The target is a bacterial UPF0033 domain-containing protein: MTAQTDPQLDTANITPDYNLEIFGESCPYPAVATLEAMESLKKGEILEVVTDCGQSINNIPPDARNHGYTMLSIEQNGPHIRYLIRR

The starting binder is a nanobody, numbered sequentially along its chain: QVQLQESGGGLVQAGGSLRLSCTTSGRTRYIKTESWFRQAPGEEREFVGAIRRSSGSTYYADSVKGRFTISRDNAKNTFYLQMNSLKTEDTAVYYCAATLLPNVIDSDRMMYWGQGTQVTVSS

Structure prediction before any mutation:
Amino acid sequence: MTAQTDPQLDTANITPDYNLEIFGESCPYPAVATLEAMESLKKGEILEVVTDCGQSINNIPPDARNHGYTMLSIEQNGPHIRYLIRR
Amino acid sequence: QVQLQESGGGLVQAGGSLRLSCTTSGRTRYIKTESWFRQAPGEEREFVGAIRRSSGSTYYADSVKGRFTISRDNAKNTFYLQMNSLKTEDTAVYYCAATLLPNVIDSDRMMYWGQGTQVTVSS
């Protein structure tokens, strides 16, 4: 049986290849920008996304799943949500 | 969510000058890099130059260094390509592009593109 995820990644030590910080925008802009940026990545590259849009949790993870990307982590830090997404 | 529109293309004699403009609109606040590319018929699109918004640092392809200058007008959300000492080999469709990704200039990493403007340098 195939494993669902790779648990050996320590997301606290992952250095993303690119980062995207989006604050003070209305939804769904953080999710739209994330998809546009992910299309620019090559296979295996990792994008960090940080946003203050709480509703992004309803868009970014499903979008990643629908495009075959790997959600490596989701972390809430106060008003900010941090995503690590691999192409 | 970011739209780019080039203007200023046209016909110019070799040795002449031309200034291209790229007006950005939409959610431009997060743009990190603004760039110019060009494509001559039958050739791949090539990097011309870029400006980083954070520092104003500029980068140029070797073929245009010393002749082309990129600048930006924040108030107009417009960046420019000043082309001096033009040569016939500068003839191409010029594209402006932009990305939200920091510290990149590759065409593969550009997220938004203009439609292109023709520059023709006659001898």

Every structure and binding outcome here comes from computation, and none has been measured.

## Variant 1: Arg29Leu, Leu101Ile, Asp108Lys

We begin with three binder residues. Arg29 forms a salt bridge with target Glu25 and a hydrogen bond to the target's Phe23 backbone, Leu101 rests against target Tyr18, and Asp108 pairs with target Lys42. If Arg29Leu, Leu101Ile and Asp108Lys are engineered into this binder, the target is predicted to find it a far looser partner.

No reliable complex emerges. Removing salt bridges while placing a lysine near target Lys42 is plausibly costly, but we cannot separate the substitutions. The starting design remains our best so far, the incumbent.

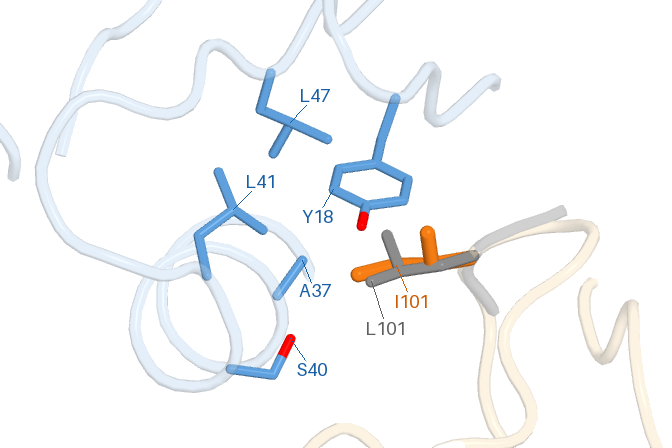
Leu101Ile is shown with the old side chain gray, the new one orange, and target residues including Tyr18 and Leu41 blue. Here and below, any dashes link polar atoms that lie close in one sampled model; the text follows the consensus of the predictions, so the two can differ.

## Variant 2: Arg27Asp

In the binder's CDR1 loop, Arg27 pairs with target Glu25 and leans on target Tyr29. The substitution to consider is Arg27Asp, and predicted binding worsens sharply.

The binder cannot be placed with confidence. The likely trouble is charge reversal, which turns attraction to target Glu25 into repulsion. We keep arginine.

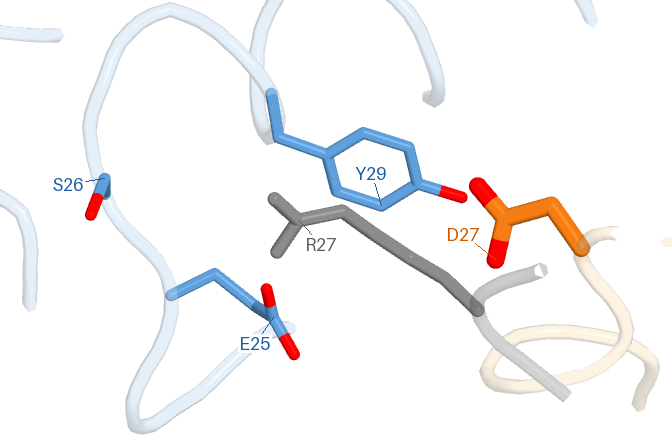
Arg27Asp appears beside target Glu25, Ser26 and Tyr29.

## Variant 3: Arg27Gly

Now suppose we simply remove that side chain, which reaches target Glu25 and Tyr29. When Arg27Gly is introduced into the incumbent, modelled binding is weakened.

The pose is again uncertain, though the setback is smaller than with aspartate. This suggests that arginine contributes something of its own, and that a negative charge adds a further penalty. The incumbent stands.

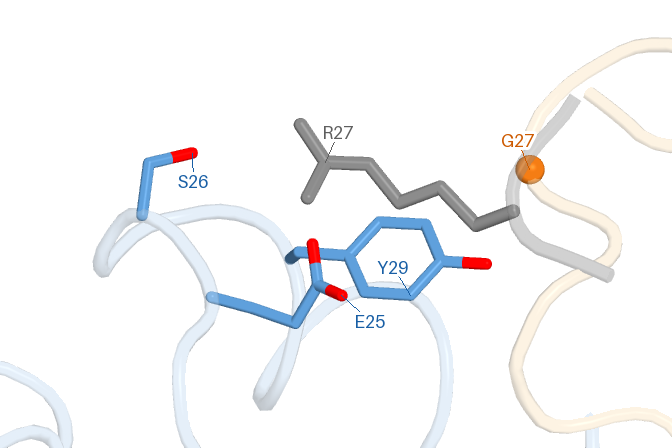
Arg27Gly is drawn with target Glu25, Ser26 and Tyr29.

## Variant 4: Ile105Lys

Over in the binder's CDR3 loop, Ile105 has no persistent contact with the target. Following Ile105Lys, computed binding is enhanced.

The lysine finds no lasting partner either, but its surroundings shift. Binder Lys32 gains a hydrogen bond to the target's Asn19 backbone, binder Leu100 and Leu101 reach target Ala33 and Leu41 respectively, and binder Pro102 leaves target Asn19. The benefit may be indirect, since no contact at position 105 explains it. We carry Lys105 forward.

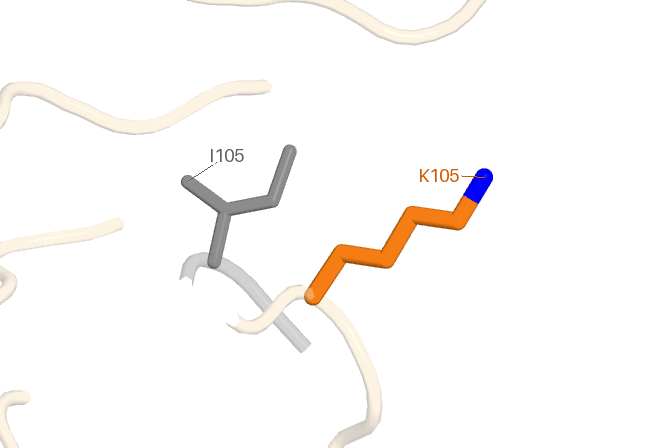
Ile105Lys is shown with no target residue close enough to draw.

## Variant 5: Leu100Gly, Pro102Gly, Tyr112Ala

In this incumbent, Leu100 nestles against target Leu20 and Ala33, Pro102 touches target Tyr18, and Tyr112 hydrogen-bonds to target Glu36. The variant carrying Leu100Gly, Pro102Gly and Tyr112Ala is expected to bind much less tightly than the incumbent.

There is no trustworthy pose to inspect. Trimming all three side chains probably removes too much contact surface, although any one substitution might be harmless alone. None is kept.

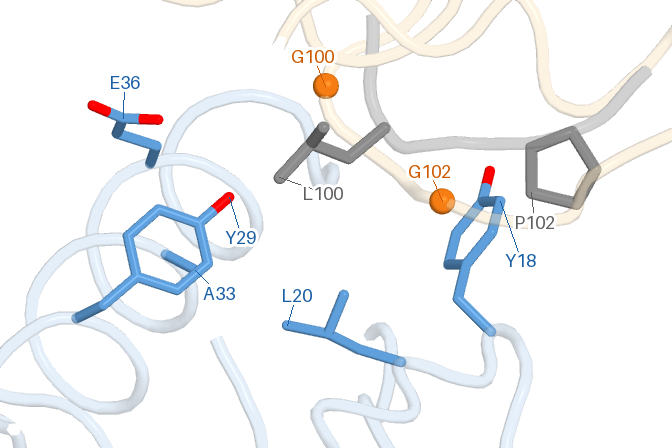
Leu100Gly and Pro102Gly appear near target Tyr18, Leu20 and Ala33.

## Variant 6: Leu101Glu

Binder Leu101 sits against target Tyr18 and Leu41. Modelling suggests that, upon Leu101Glu, the binder loses much of its affinity.

No convincing arrangement is found. A carboxylate would have to shed water to sit among those largely nonpolar neighbours, probably for little in return. Leucine stays.

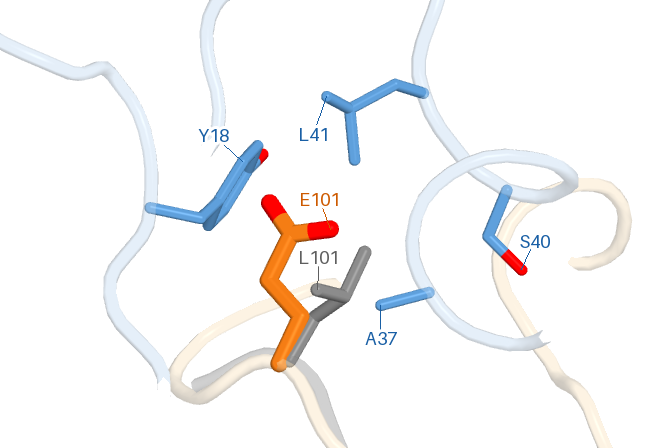
Leu101Glu is laid onto the earlier design's pose beside target Tyr18, Ala37, Ser40 and Leu41.

## Variant 7: Arg29Asn

Let's return to binder Arg29 and its salt bridge with target Glu25. If Arg29Asn is built into the binder, we expect the target to find it a looser partner.

Asparagine only grazes target Glu25. Being shorter and neutral, it seems unable to replace the arginine's reach and charge, so Arg29 remains.

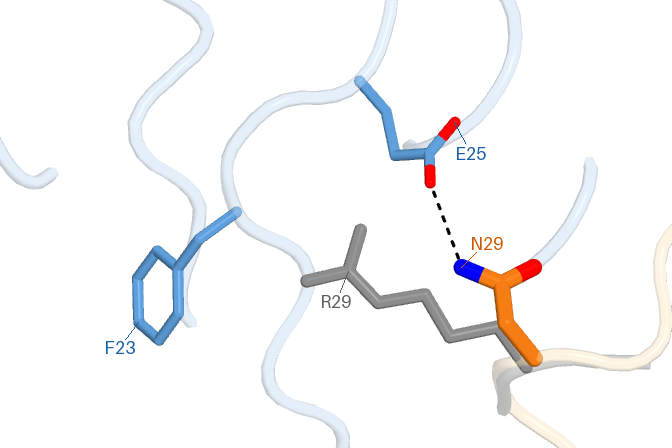
Arg29Asn is shown next to target Phe23 and Glu25.

## Variant 8: Arg29Trp, Tyr30Phe, Met111Thr

While binder Arg29 pairs with target Glu25, its neighbour Tyr30 lies against target Ile22, Glu25 and Tyr29, hydrogen-bonding to that glutamate and the target's Phe23 backbone. Binder Met111 covers target Glu36 and Ala37. Here it is Arg29Trp, Tyr30Phe and Met111Thr whose consequences we follow: predicted binding worsens greatly.

Tryptophan touches and hydrogen-bonds to target Glu25, without a salt bridge. Phenylalanine keeps the tyrosine's packing and adds target Ala33, but loses the hydrogen bonds. Threonine no longer reaches target Ala37. Any of these losses could contribute, and the incumbent stays.

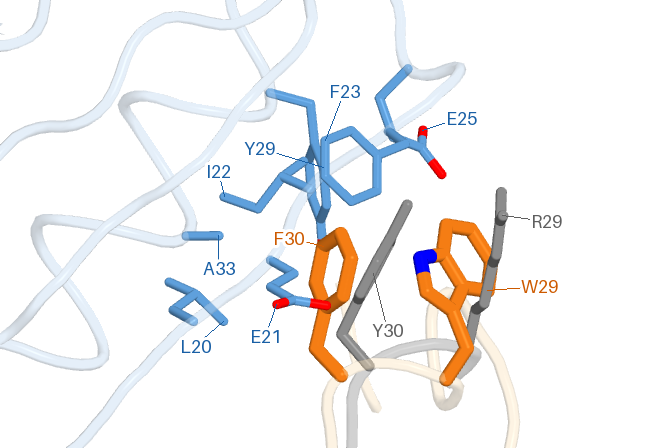
Tyr30Phe and Arg29Trp appear among target Ile22, Phe23, Glu25, Tyr29 and Ala33.

## Variant 9: Tyr30Thr, Arg109Ala, Tyr112Phe

Binder Arg109 touches target Tyr18 and Lys42, hydrogen-bonds to target Ser40 and pairs with target Glu45. Binder Tyr30 bonds to target Phe23 and Glu25, and binder Tyr112 to target Glu36. When Tyr30Thr, Arg109Ala and Tyr112Phe enter the incumbent, computed binding is severely weakened.

The complex is too uncertain to read. Stripping polar groups from several parts of the interface is a likely cause, though we cannot apportion it. We keep none of these.

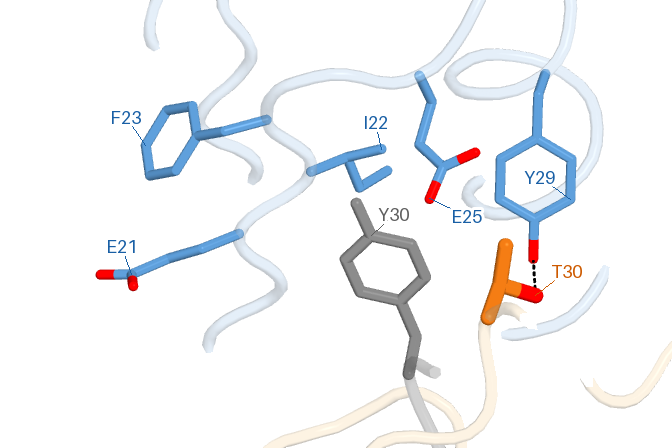
Tyr30Thr is drawn near target Ile22, Phe23, Glu25 and Tyr29.

## Variant 10: Tyr30Leu, Pro102Lys, Met111Leu

Recall that binder Tyr30 sits by target Ile22 and Glu25, binder Pro102 by target Tyr18, and binder Met111 by target Glu36 and Ala37. Following Tyr30Leu, Pro102Lys and Met111Leu, predicted binding is greatly reduced.

Without a dependable pose, contacts cannot tell us why. Reshaping three sites together may spoil the fit, but that is no verdict on any single substitution. The incumbent is unchanged.

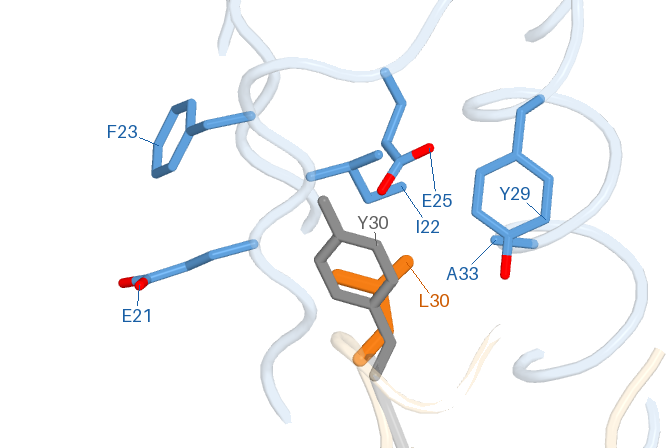
Tyr30Leu is shown among target Ile22, Phe23, Glu25, Tyr29 and Ala33.

## Variant 11: Leu101Tyr

What about an aromatic ring where binder Leu101 meets target Tyr18 and Leu41? The Leu101Tyr variant is predicted to bind far less tightly than the incumbent.

Its position on the target is unresolved. Taken with the glutamate result, this suggests a snug, nonpolar site that accepts neither charge nor a bulky ring. We retain leucine.

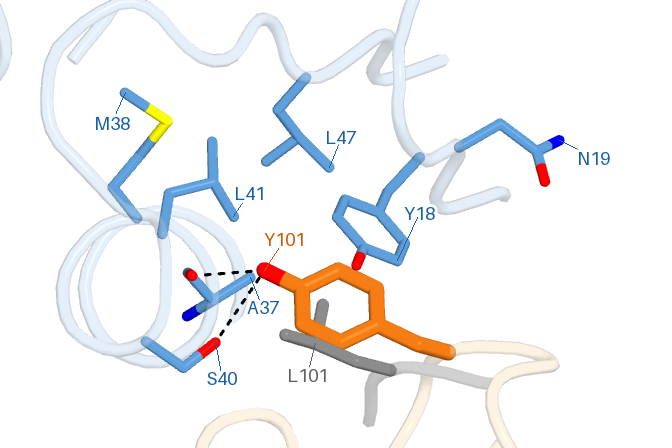
Leu101Tyr appears with target Tyr18, Ala37, Leu41 and Leu47.

## Variant 12: Asp108Asn

Binder Asp108 forms a salt bridge with target Lys42. Upon Asp108Asn, modelling suggests, the binder loses affinity.

Asparagine merely brushes target Ser40. Elsewhere, binder Arg109 loses its packing against target Tyr18, while binder Tyr30 picks up target Glu21. Because the substitution largely preserves shape, the missing charge is the likeliest explanation. Aspartate stays.

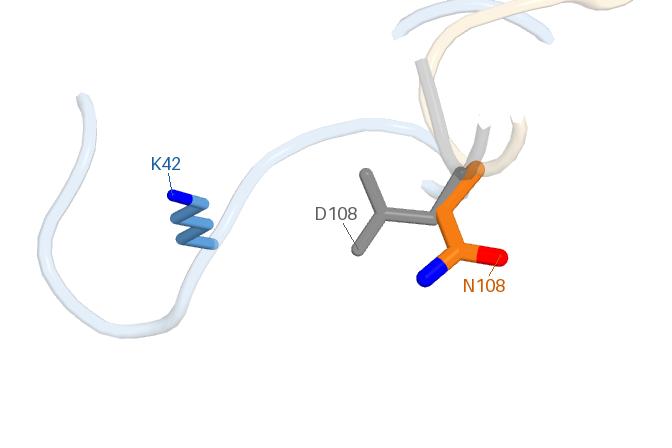
Asp108Asn is drawn beside target Lys42.

## Variant 13: Tyr112His

Binder Tyr112 both lies against target Glu36 and hydrogen-bonds to it. If we engineer in Tyr112His, the target is predicted to find the binder a looser partner.

Histidine makes only glancing contact with that glutamate, probably because it lacks tyrosine's reach. A new salt bridge between binder Asp106 and target Lys42 apparently cannot compensate, and we keep tyrosine.

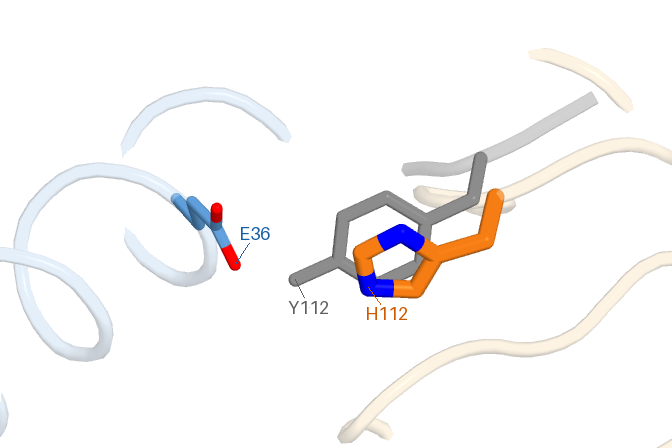
Tyr112His is shown alongside target Glu36.

## Variant 14: Pro102Gly

Binder Pro102 rests on target Tyr18. This time it is Pro102Gly alone that we examine: computed binding improves.

Glycine makes a backbone-to-backbone hydrogen bond with target Asn19. Proline has a constrained backbone and no amide hydrogen, so replacing it plausibly permits this pairing. The gain comes even though binder Lys32, Leu100 and Leu101 let go of target Asn19, Ala33 and Leu41, respectively. Gly102 joins Lys105 in the incumbent, and variant 5's loss now seems to involve its other substitutions.

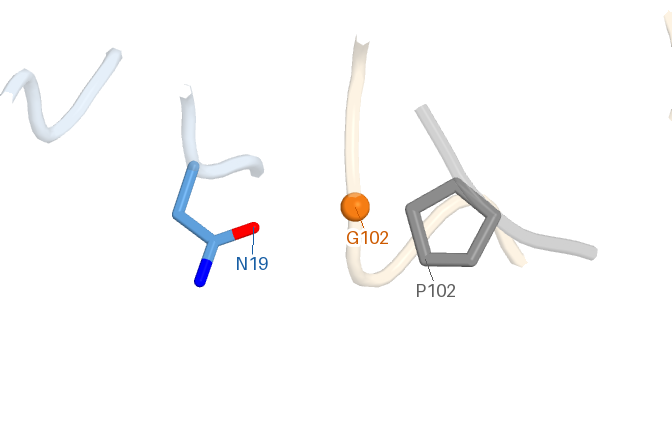
Pro102Gly appears beside target Asn19, with the old binder laid onto the new pose.

## Variant 15: Met111Lys

Binder Met111 lies across Glu36 and Ala37 on a target helix. When Met111Lys is introduced into the incumbent, predicted binding is weakened.

Lysine keeps target Glu36 and forms a salt bridge with target Glu39, but gives up target Ala37. Binder Leu100 and Leu101 gain packing, while binder Gly102 loses its backbone bond and binder Tyr112 its packing against target Glu36. The new charge pair seems not to repay the disturbed fit. Methionine stays.

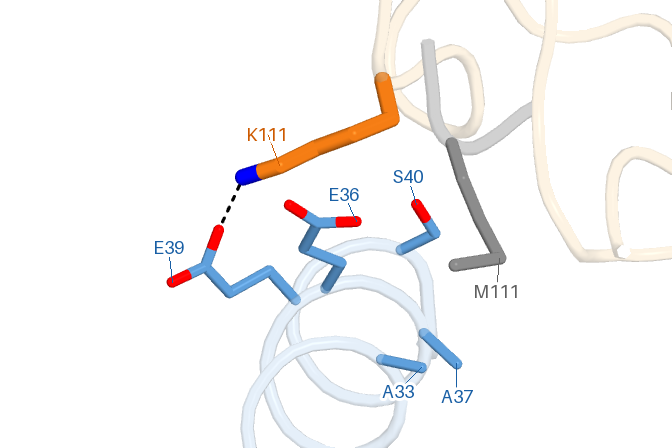
Met111Lys is drawn near target Glu36, Ala37 and Glu39.

## Variant 16: Tyr30Asn, Leu100Asp, Gly102Pro

Binder Tyr30 now contacts target Ile22, Phe23 and Glu25, binder Leu100 touches target Leu20, and binder Gly102 bonds to target Asn19. Following Tyr30Asn, Leu100Asp and Gly102Pro, modelled binding falls steeply.

No credible complex results. Plausible contributors are the lost ring, a charge beside target Leu20, and proline's interference with backbone pairing. The incumbent stands.

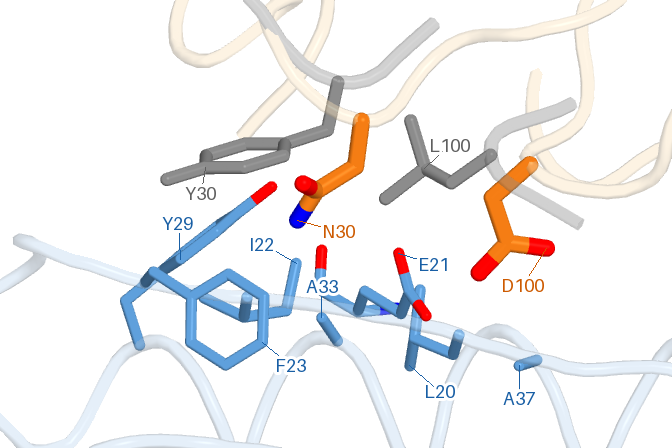
Tyr30Asn and Leu100Asp are laid onto the earlier design's pose near target Leu20, Ile22 and Phe23.

## Variant 17: Gly102Ser

Binder Gly102 holds target Asn19 backbone to backbone. The Gly102Ser variant is expected to bind about as tightly as the incumbent.

Serine makes the same bond, which suggests that an available backbone matters more here than glycine's unusual flexibility. With no clear gain, we keep glycine.

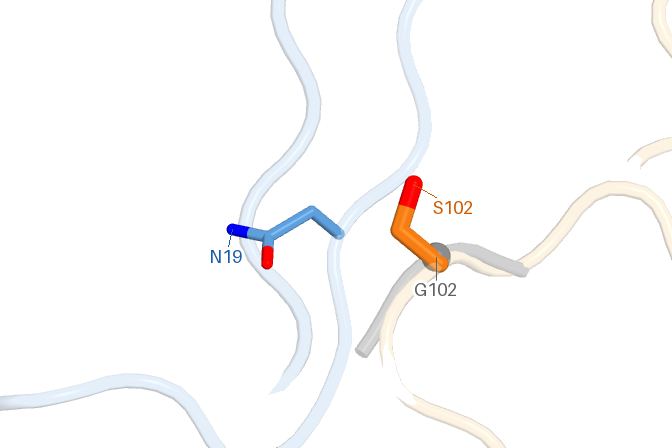
Gly102Ser is shown next to target Asn19.

## Variant 18: Tyr30Leu, Arg52Glu, Gly102Arg

Binder Tyr30 contacts target Ile22, Phe23 and Glu25, and binder Gly102 bonds to target Asn19. Arg52, in the binder's CDR2, has no regular target partner. Modelling suggests that, upon Tyr30Leu, Arg52Glu and Gly102Arg, the binder gains affinity.

In the binder, Leu30 retains only target Ile22, and Glu52 remains unengaged. Arg102 preserves the backbone bond and adds a salt bridge to target Glu21. Binder Leu101 reaches target Leu20, and binder Val104 meets target Asp17, pairing backbones with it. These additions may outweigh the tyrosine's lost contacts, but no substitution can take sole credit. All three are kept.

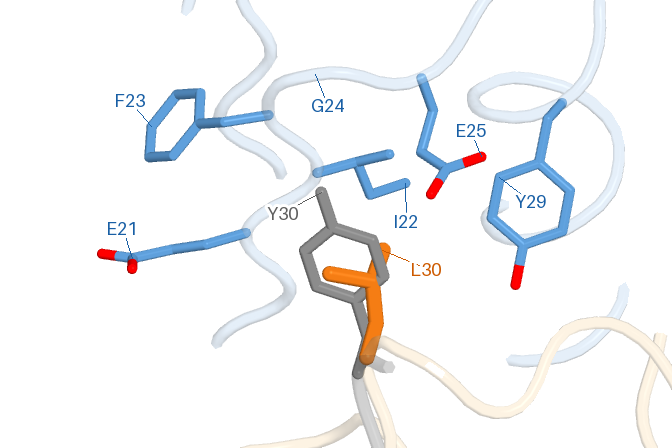
Tyr30Leu appears among target Glu21, Ile22, Phe23, Glu25 and Tyr29.

## What this target wants

The best design overall carries Tyr30Leu, Arg52Glu, Pro102Arg and Ile105Lys relative to the start. It is predicted to bind far better, with a confidently modelled interface.

Here is its sequence: QVQLQESGGGLVQAGGSLRLSCTTSGRTRLIKTESWFRQAPGEEREFVGAIERSSGSTYYADSVKGRFTISRDNAKNTFYLQMNSLKTEDTAVYYCAATLLRNVKDSDRMMYWGQGTQVTVSS

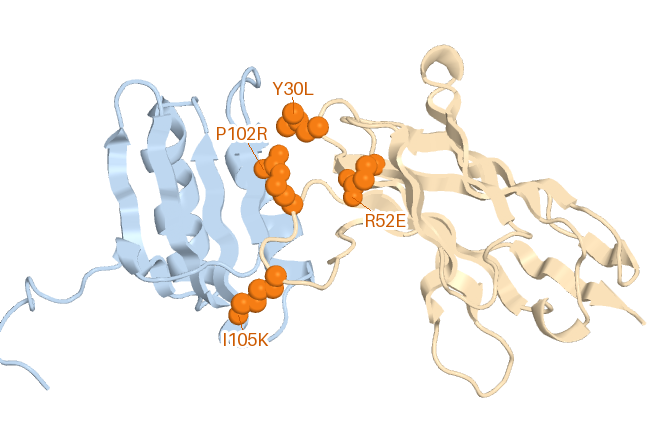
The final complex is shown with the target pale blue, the binder pale orange, and side chains that differ from the start as orange spheres.

So what do the predictions favor? First, they favor matched charges. Binder Arg27 and Arg29 meet target Glu25, and replacing either costs predicted affinity. In the final model, binder Arg102, Lys105 and Arg109 pair with target Glu21, Asp17 and Glu45, respectively, though those bridges are not tested individually. At binder position 108, aspartate is preferred to asparagine, even though its bridge to target Lys42 is absent from the final interface.

Second, they favor well-fitted packing: binder Leu100 and Leu101 against the target's Tyr18 and Leu20 patch, binder Met111 on the target helix, and binder Tyr112 reaching target Glu36 with a hydrogen bond. Binder position 30 covers target Ile22 with tyrosine or, in suitable company, leucine.

Third, they favor backbone pairing between CDR3 and target Asp17 and Asn19. At binder position 102, glycine, serine and arginine all make the bond that proline does not.

The predictions argue against an acid at binder position 27, an acid or bulky ring at 101, histidine at 112, and lysine at 111, where even a new salt bridge appears unable to replace a good fit.